The target is a GST N-terminal domain-containing protein from Anaerolineae.

Target sequence: MIKLYRPADCPDCAEIEAALQEMVVAHQVIVLEGGQTAAELGPKVALPAIRENNRTISGPGAINTYLKELAKFVADWQRFQSDSCYLDDEGQTC

Starting nanobody, numbered sequentially along the chain: EVQLVESGGGLVQAGGSLGLSCSASGLILSKVNTGWYRQAPGKQREFVARINKKGRIKYADTVKGRFTISRDNAKNTVYLQMNSLKPEDTAVYYCSSIDPVMDIYWGQGTLVTVSS

Co-folded model of the target and the binder:
Amino acid sequence: MIKLYRPADCPDCAEIEAALQEMVVAHQVIVLEGGQTAAELGPKVALPAIRENNRTISGPGAINTYLKELAKFVADWQRFQSDSCYLDDEGQTC
Amino acid sequence: EVQLVESGGGLVQAGGSLGLSCSASGLILSKVNTGWYRQAPGKQREFVARINKKGRIKYADTVKGRFTISRDNAKNTVYLQMNSLKPEDTAVYYCSSIDPVMDIYWGQGTLVTVSS
Repeated sequence: MIKLYRPADCPDCAEIEAALQEMVVAHQVIVLEGGQTAAELGPKVALPAIRENNRTISGPGAINTYLKELAKFVADWQRFQSDSCYLDDEGQTC
Repeated sequence: EVQLVESGGGLVQAGGSLGLSCSASGLILSKVNTGWYRQAPGKQREFVARINKKGRIKYADTVKGRFTISRDNAKNTVYLQMNSLKPEDTAVYYCSSIDPVMDIYWGQGTLVTVSS
């Protein structure tokens, strides 16, 4: 599960959330109010931050790069899954 | 809790072979799409091979003809057989699965080093 940890006041978060929604990828948005922390992030992680299983992505540049890579990953899988569900010139079927 | 665990990495000389395994718990690999990805030091993670739940397979052009992905449903394990290895194949290899609700899982990775 991809998780977006964000502060309540987060000007950049709308764009991040819109990108995740447009990708149609499973994700969770977790709002940390003042003083709240998340154990899996640790105390030194700046918000907003994305948690993807075995890594944490923090900072606007790193998040933007991650979203571009994620969009490519998801699009490749969506095309691959779609190709396996119809006949093509090679005679594949669902 | 879903876990993917890669194994089989190691040091091998150019031209050699290695077989990687990806064992899953909390997830049935025959019901999801599974793939192998790799990341060399200082580079972005790249696609290697994938197998969908119906058994359709795709390879990256750089490994086609040398690598083979397969799945053993009884062992809930996906394999990557790597032959004719080159130094350029040196990377941490990751298993990844994506389920029907677009939830994405990654393993911890296994290091493959190919020496010249």

All structures and changes in binding described here are computed predictions, not measurements.

In round 1, predicted binding after T34I/M102V is weaker. The binder's Met102, in CDR3, lies against target Val24, Val25 and Val74 and forms a backbone hydrogen bond with Ala26, whereas Thr34 in CDR1 only grazes target Trp77. The variant has no reliable docked arrangement. Valine may be too short to replace methionine, but the two swaps cannot be judged separately. The starting design remains the parent.

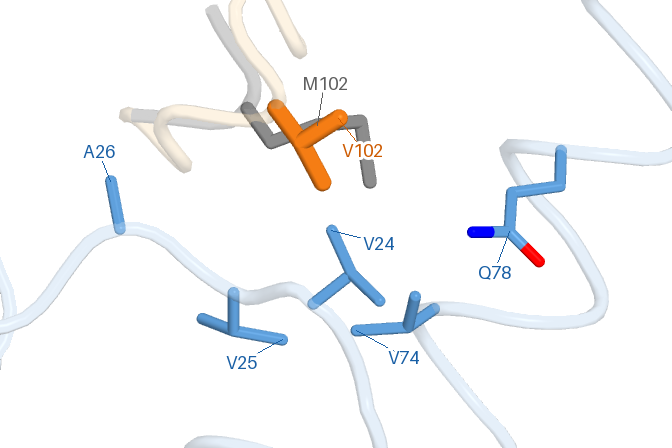
M102V near target Val24, Val25, Ala26 and Val74, with the old side chain gray, the new one orange and target residues blue. The close-ups each come from a single predicted structure, whose polar contacts are dashed; the discussion ignores those that don't recur across predictions.

In round 2, introducing K54Y is expected to leave binding intact. Lys54 in CDR2 only brushes target Ser84, and tyrosine finds no lasting partner, so little seems to be gained or lost. The swap is not kept.

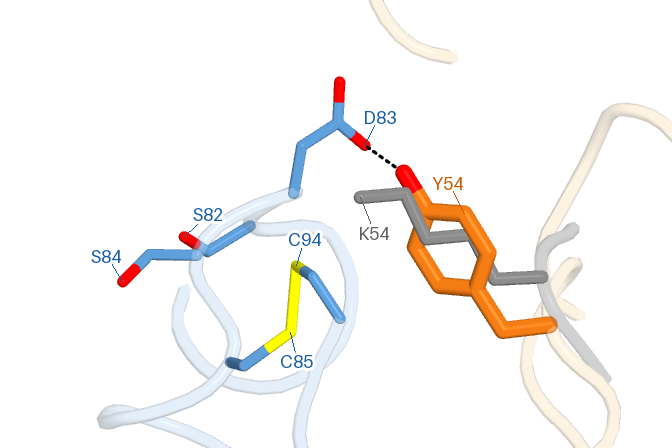
K54Y beside target Ser82, Asp83, Ser84 and Cys85.

In round 3, K58D/I98V is worth a look because it improves predicted binding. Lys58 in CDR2 sits near the likewise positive target Arg79. Aspartate removes that pairing and still rests on target Phe80. In CDR3, Ile98 contacts target Trp77, while the smaller valine meets both Trp77 and Phe73. The binder's Arg50 also gains a hydrogen bond to the backbone of target Asp76. Less repulsion and a better hydrophobic fit could each contribute. This variant becomes the parent.

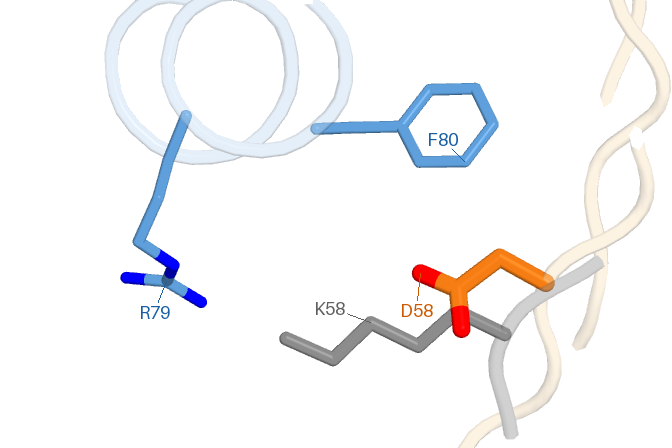
K58D with target Arg79 and Phe80.

In round 4, grafting N33D/R50E onto the parent greatly loosens its predicted grip. Asn33 in CDR1 lies on target Trp77, and Arg50 in CDR2 covers Trp77 and Phe80 while bonding to Asp76. The model cannot place the variant with confidence. Two new carboxylates may be poorly suited to an aromatic surface beside an aspartate, and both are discarded.

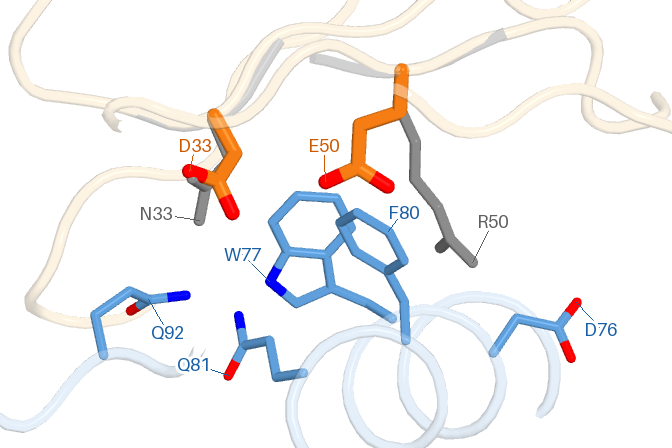
N33D/R50E laid onto the parent's pose, with target Asp76, Trp77 and Phe80.

In round 5, after N33W/N52I, the binder is predicted to hold on about as tightly as the parent. Trp33 keeps the contact with target Trp77 and adds Gln81 and Cys94. Ile52 in CDR2 stays on target Phe80 and also reaches Cys94, while the binder's Arg50 trades its backbone hydrogen bond with Asp76 for a salt bridge. The larger footprint brings no evident benefit, so the parent stands.

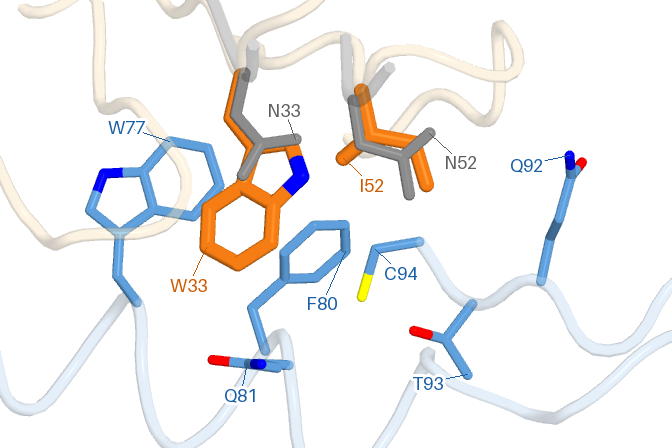
N33W/N52I with target Trp77, Phe80, Gln81 and Cys94.

In round 6, K54R is compared with the parent, and the computed outcome is flat. In this parent, Lys54 forms salt bridges with target Asp88 and Glu90. Arginine keeps the charge but loses both bridges, only skimming Ser84 and Thr93. These bridges probably contribute little, as is common for exposed ion pairs. Lysine stays.

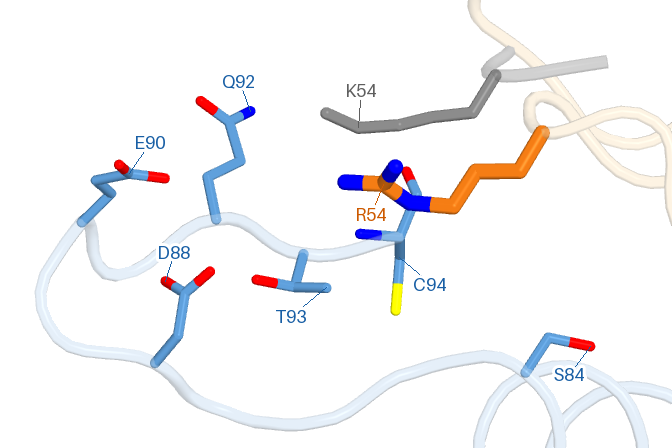
K54R among target Ser84, Asp88, Glu90 and Thr93.

In round 7, predicted binding after D58N/I104S is much weaker. Asp58 rests on target Phe80, and Ile104 in CDR3 lies against target Val25 and Phe73. No dependable complex emerges for the variant. A small, polar serine would cover that hydrophobic patch poorly, although losing the charge at binder position 58 may also matter. Neither swap is retained.

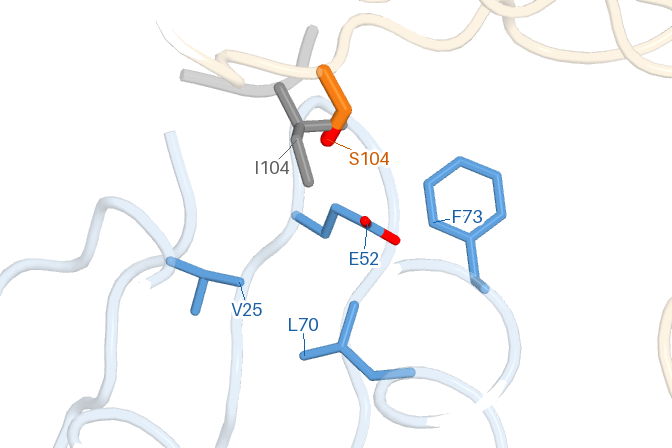
I104S with target Val25, Glu52, Leu70 and Phe73.

In round 8, introducing V101Q is expected to raise binding. Val101 in CDR3 makes only glancing contact with target Val24 and Ala26, and glutamine merely brushes Ala26. Elsewhere, the binder's Lys54 loses its bridge to target Asp88. The contacts do not explain the gain, though a polar side chain may suit this peripheral position. The variant becomes the parent.

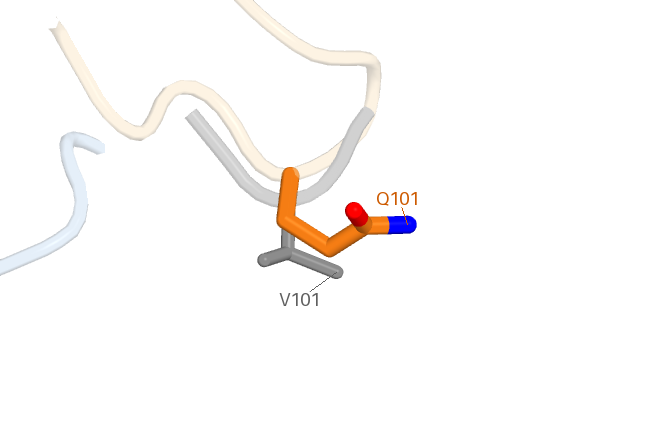
V101Q, with no target residue close enough to be drawn.

In round 9, D103M merits a look because it impairs predicted binding. Asp103 in CDR3 touches target Met1 and Ala26 and forms a hydrogen bond with the Met1 backbone. Methionine preserves both contacts but loses the bond and the negative charge, either of which could account for the decline. Aspartate is kept.

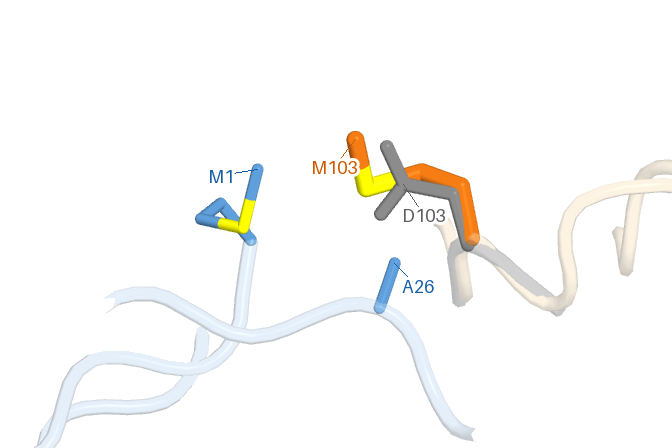
D103M with target Met1 and Ala26.

In round 10, grafting S96W onto the parent sharply loosens its modelled grip. Ser96, at the base of CDR3, sits just within reach of target Phe73. With tryptophan there, the prediction settles on no convincing pose. The large ring probably has too little room between the partners, and the swap is dropped.

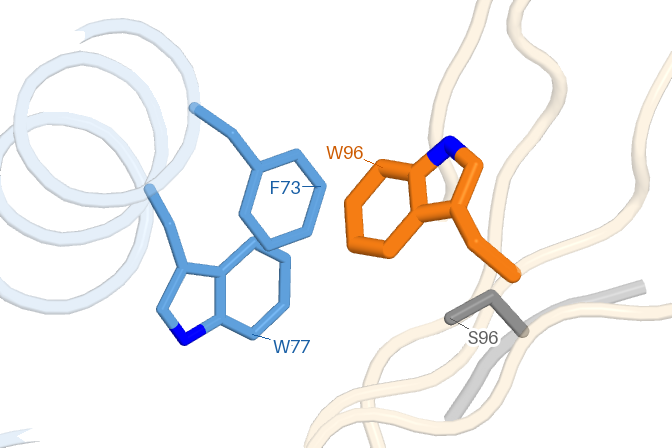
S96W with target Phe73 and Trp77.

In round 11, after D103E, the binder is expected to hold the target about as tightly as the parent does. Like methionine, glutamate contacts target Met1 and Ala26 without the hydrogen bond, yet it carries no penalty. This suggests that an acidic side chain matters more here than that particular bond. The parent is unchanged.

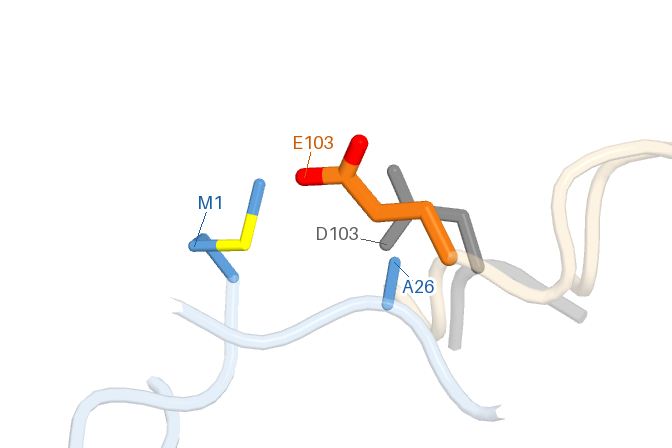
D103E with target Met1 and Ala26.

In round 12, M102I is set against the parent, and the computed outcome is strongly negative. Isoleucine preserves this CDR3 residue's backbone bond with target Ala26 and its contact with Val74. It even adds Val25 and Trp77, while the binder's Trp106 gains a hydrogen bond to target Glu52. These contacts do not account for the loss. Both isoleucine and the valine of round 1 branch close to the backbone, so the site may need a slender, flexible chain. Methionine stays.

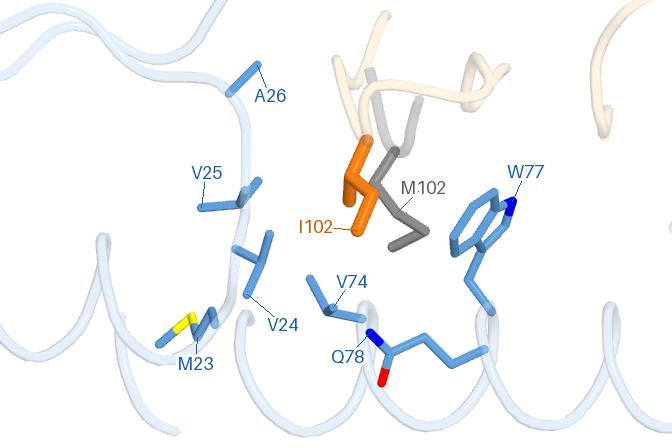
M102I with target Val25, Ala26, Val74 and Trp77.

In round 13, predicted binding after T34M/R50N is stronger. Met34 has no persistent target contact. Asn50 keeps arginine's contact with target Phe80 and gives up those with Asp76 and Trp77, but it also removes a positive charge near target Arg79. The binder shifts, bringing its framework Phe47 onto Phe80 and its Met102 onto Val24 and Trp77. In exchange, binder Tyr37 loses its hydrogen bond to Trp77, Asn52 its packing on Phe80, and Ile104 its contact with Val25. Reduced repulsion and better seating are plausible causes, though neither swap can be credited alone. The pair carries forward as the new parent.

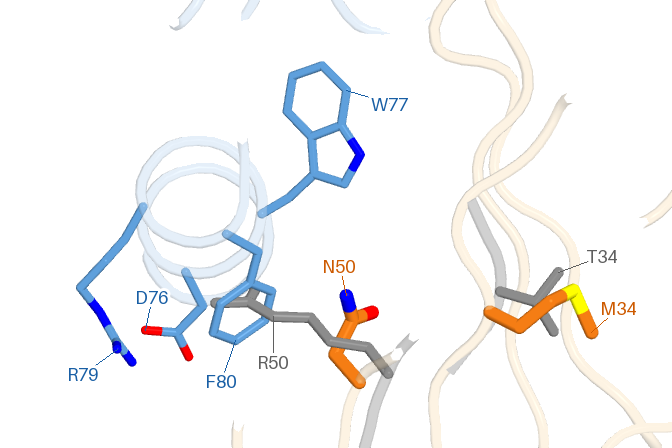
T34M/R50N with target Asp76, Trp77, Arg79 and Phe80.

In round 14, introducing Y105S is expected to raise binding. Tyr105 in CDR3 grazes target Asn53, and serine lightly touches both Asn53 and Met1. The neighbouring binder residue Ile104 gains a backbone hydrogen bond with target Met1, while Met102 leaves Val24. Removing the bulky ring may let the two backbones approach. This variant becomes the parent.

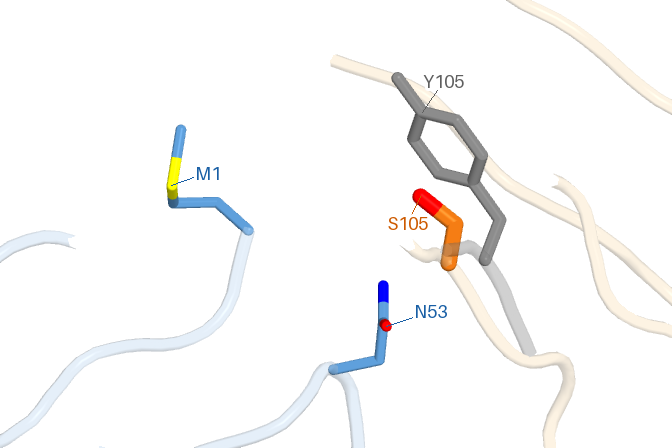
Y105S with target Met1 and Asn53.

In round 15, D103L/S105G is worth a look because it severely impairs predicted binding. Leu103 touches only target Ala26, Gly105 has no stable contact, and the hydrogen bonds from binder positions 103 and 104 to target Met1 both disappear. The result fits a preference for an acid at 103, but glycine may also make the loop too flexible. Both swaps are set aside.

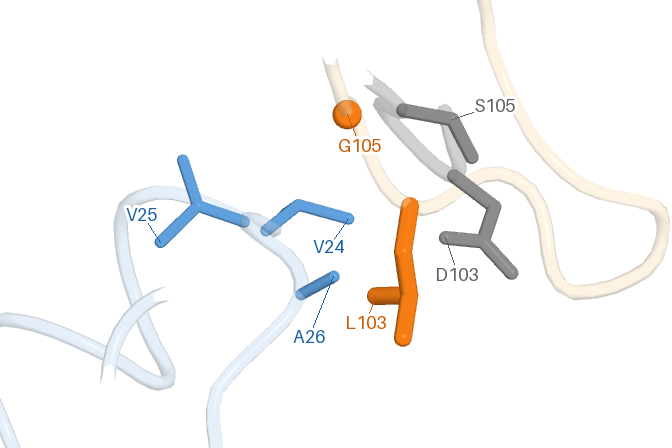
D103L/S105G with the parent laid onto the new pose, near target Val24, Val25 and Ala26.

In round 16, grafting N50T/G55I onto the parent loosens its predicted grip. Both swaps lie in CDR2. Threonine touches target Phe80 as asparagine does, and isoleucine brushes target Cys85 where glycine had no regular partner. The binder's Asn52, however, loses its hydrogen bond to the Phe80 backbone. Either swap could disturb the loop, particularly since glycine allows turns that isoleucine resists. The parent is retained.

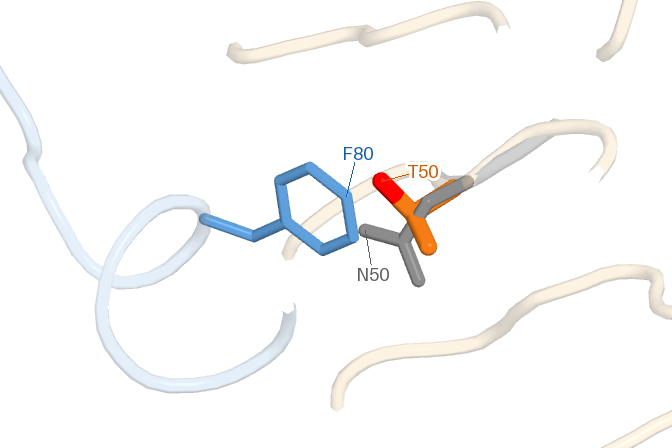
N50T with target Phe80.

The best design is therefore the product of round 14. It carries T34M/R50N/K58D/I98V/V101Q/Y105S, has a confidently modelled interface and is predicted to bind far better than the starting nanobody.

Final sequence: EVQLVESGGGLVQAGGSLGLSCSASGLILSKVNMGWYRQAPGKQREFVANINKKGRIDYADTVKGRFTISRDNAKNTVYLQMNSLKPEDTAVYYCSSVDPQMDISWGQGTLVTVSS

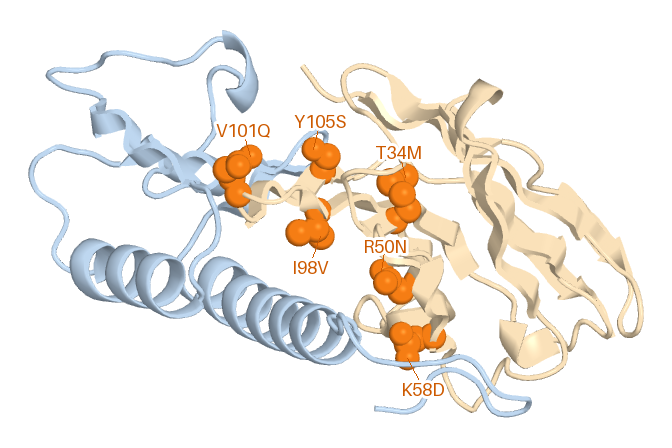
The final complex, with the target pale blue, the binder pale orange and side chains that differ from the start shown as orange spheres.

For this target, the predictions favor a binder that covers the helical face formed by Phe73, Trp77 and Phe80. Binder Tyr37, Val98, Ile104 and Trp106 meet Phe73 with aromatic or aliphatic side chains, and Asn33, Val98 and Met102 meet Trp77. Binder Phe47, Asn50, Arg56 and Asp58 surround Phe80, with Asn52 bonding to its backbone. The favored designs have no positive charge at binder positions 50 and 58, near target Arg79, although that evidence comes from paired swaps.

CDR3 supplies a second anchor through backbone bonds to target Met1 and Ala26. Here the predictions favor unbranched methionine at binder position 102, an acid at 103, a hydrophobic residue at 104, glutamine over valine at 101 and a small serine at 105. They argue against bulk at 96, branching near the backbone at 102, hydrophobic replacements at 103 and the combination of acids at 33 and 50. Extra contacts toward the target's C-terminal tail offer no predicted advantage.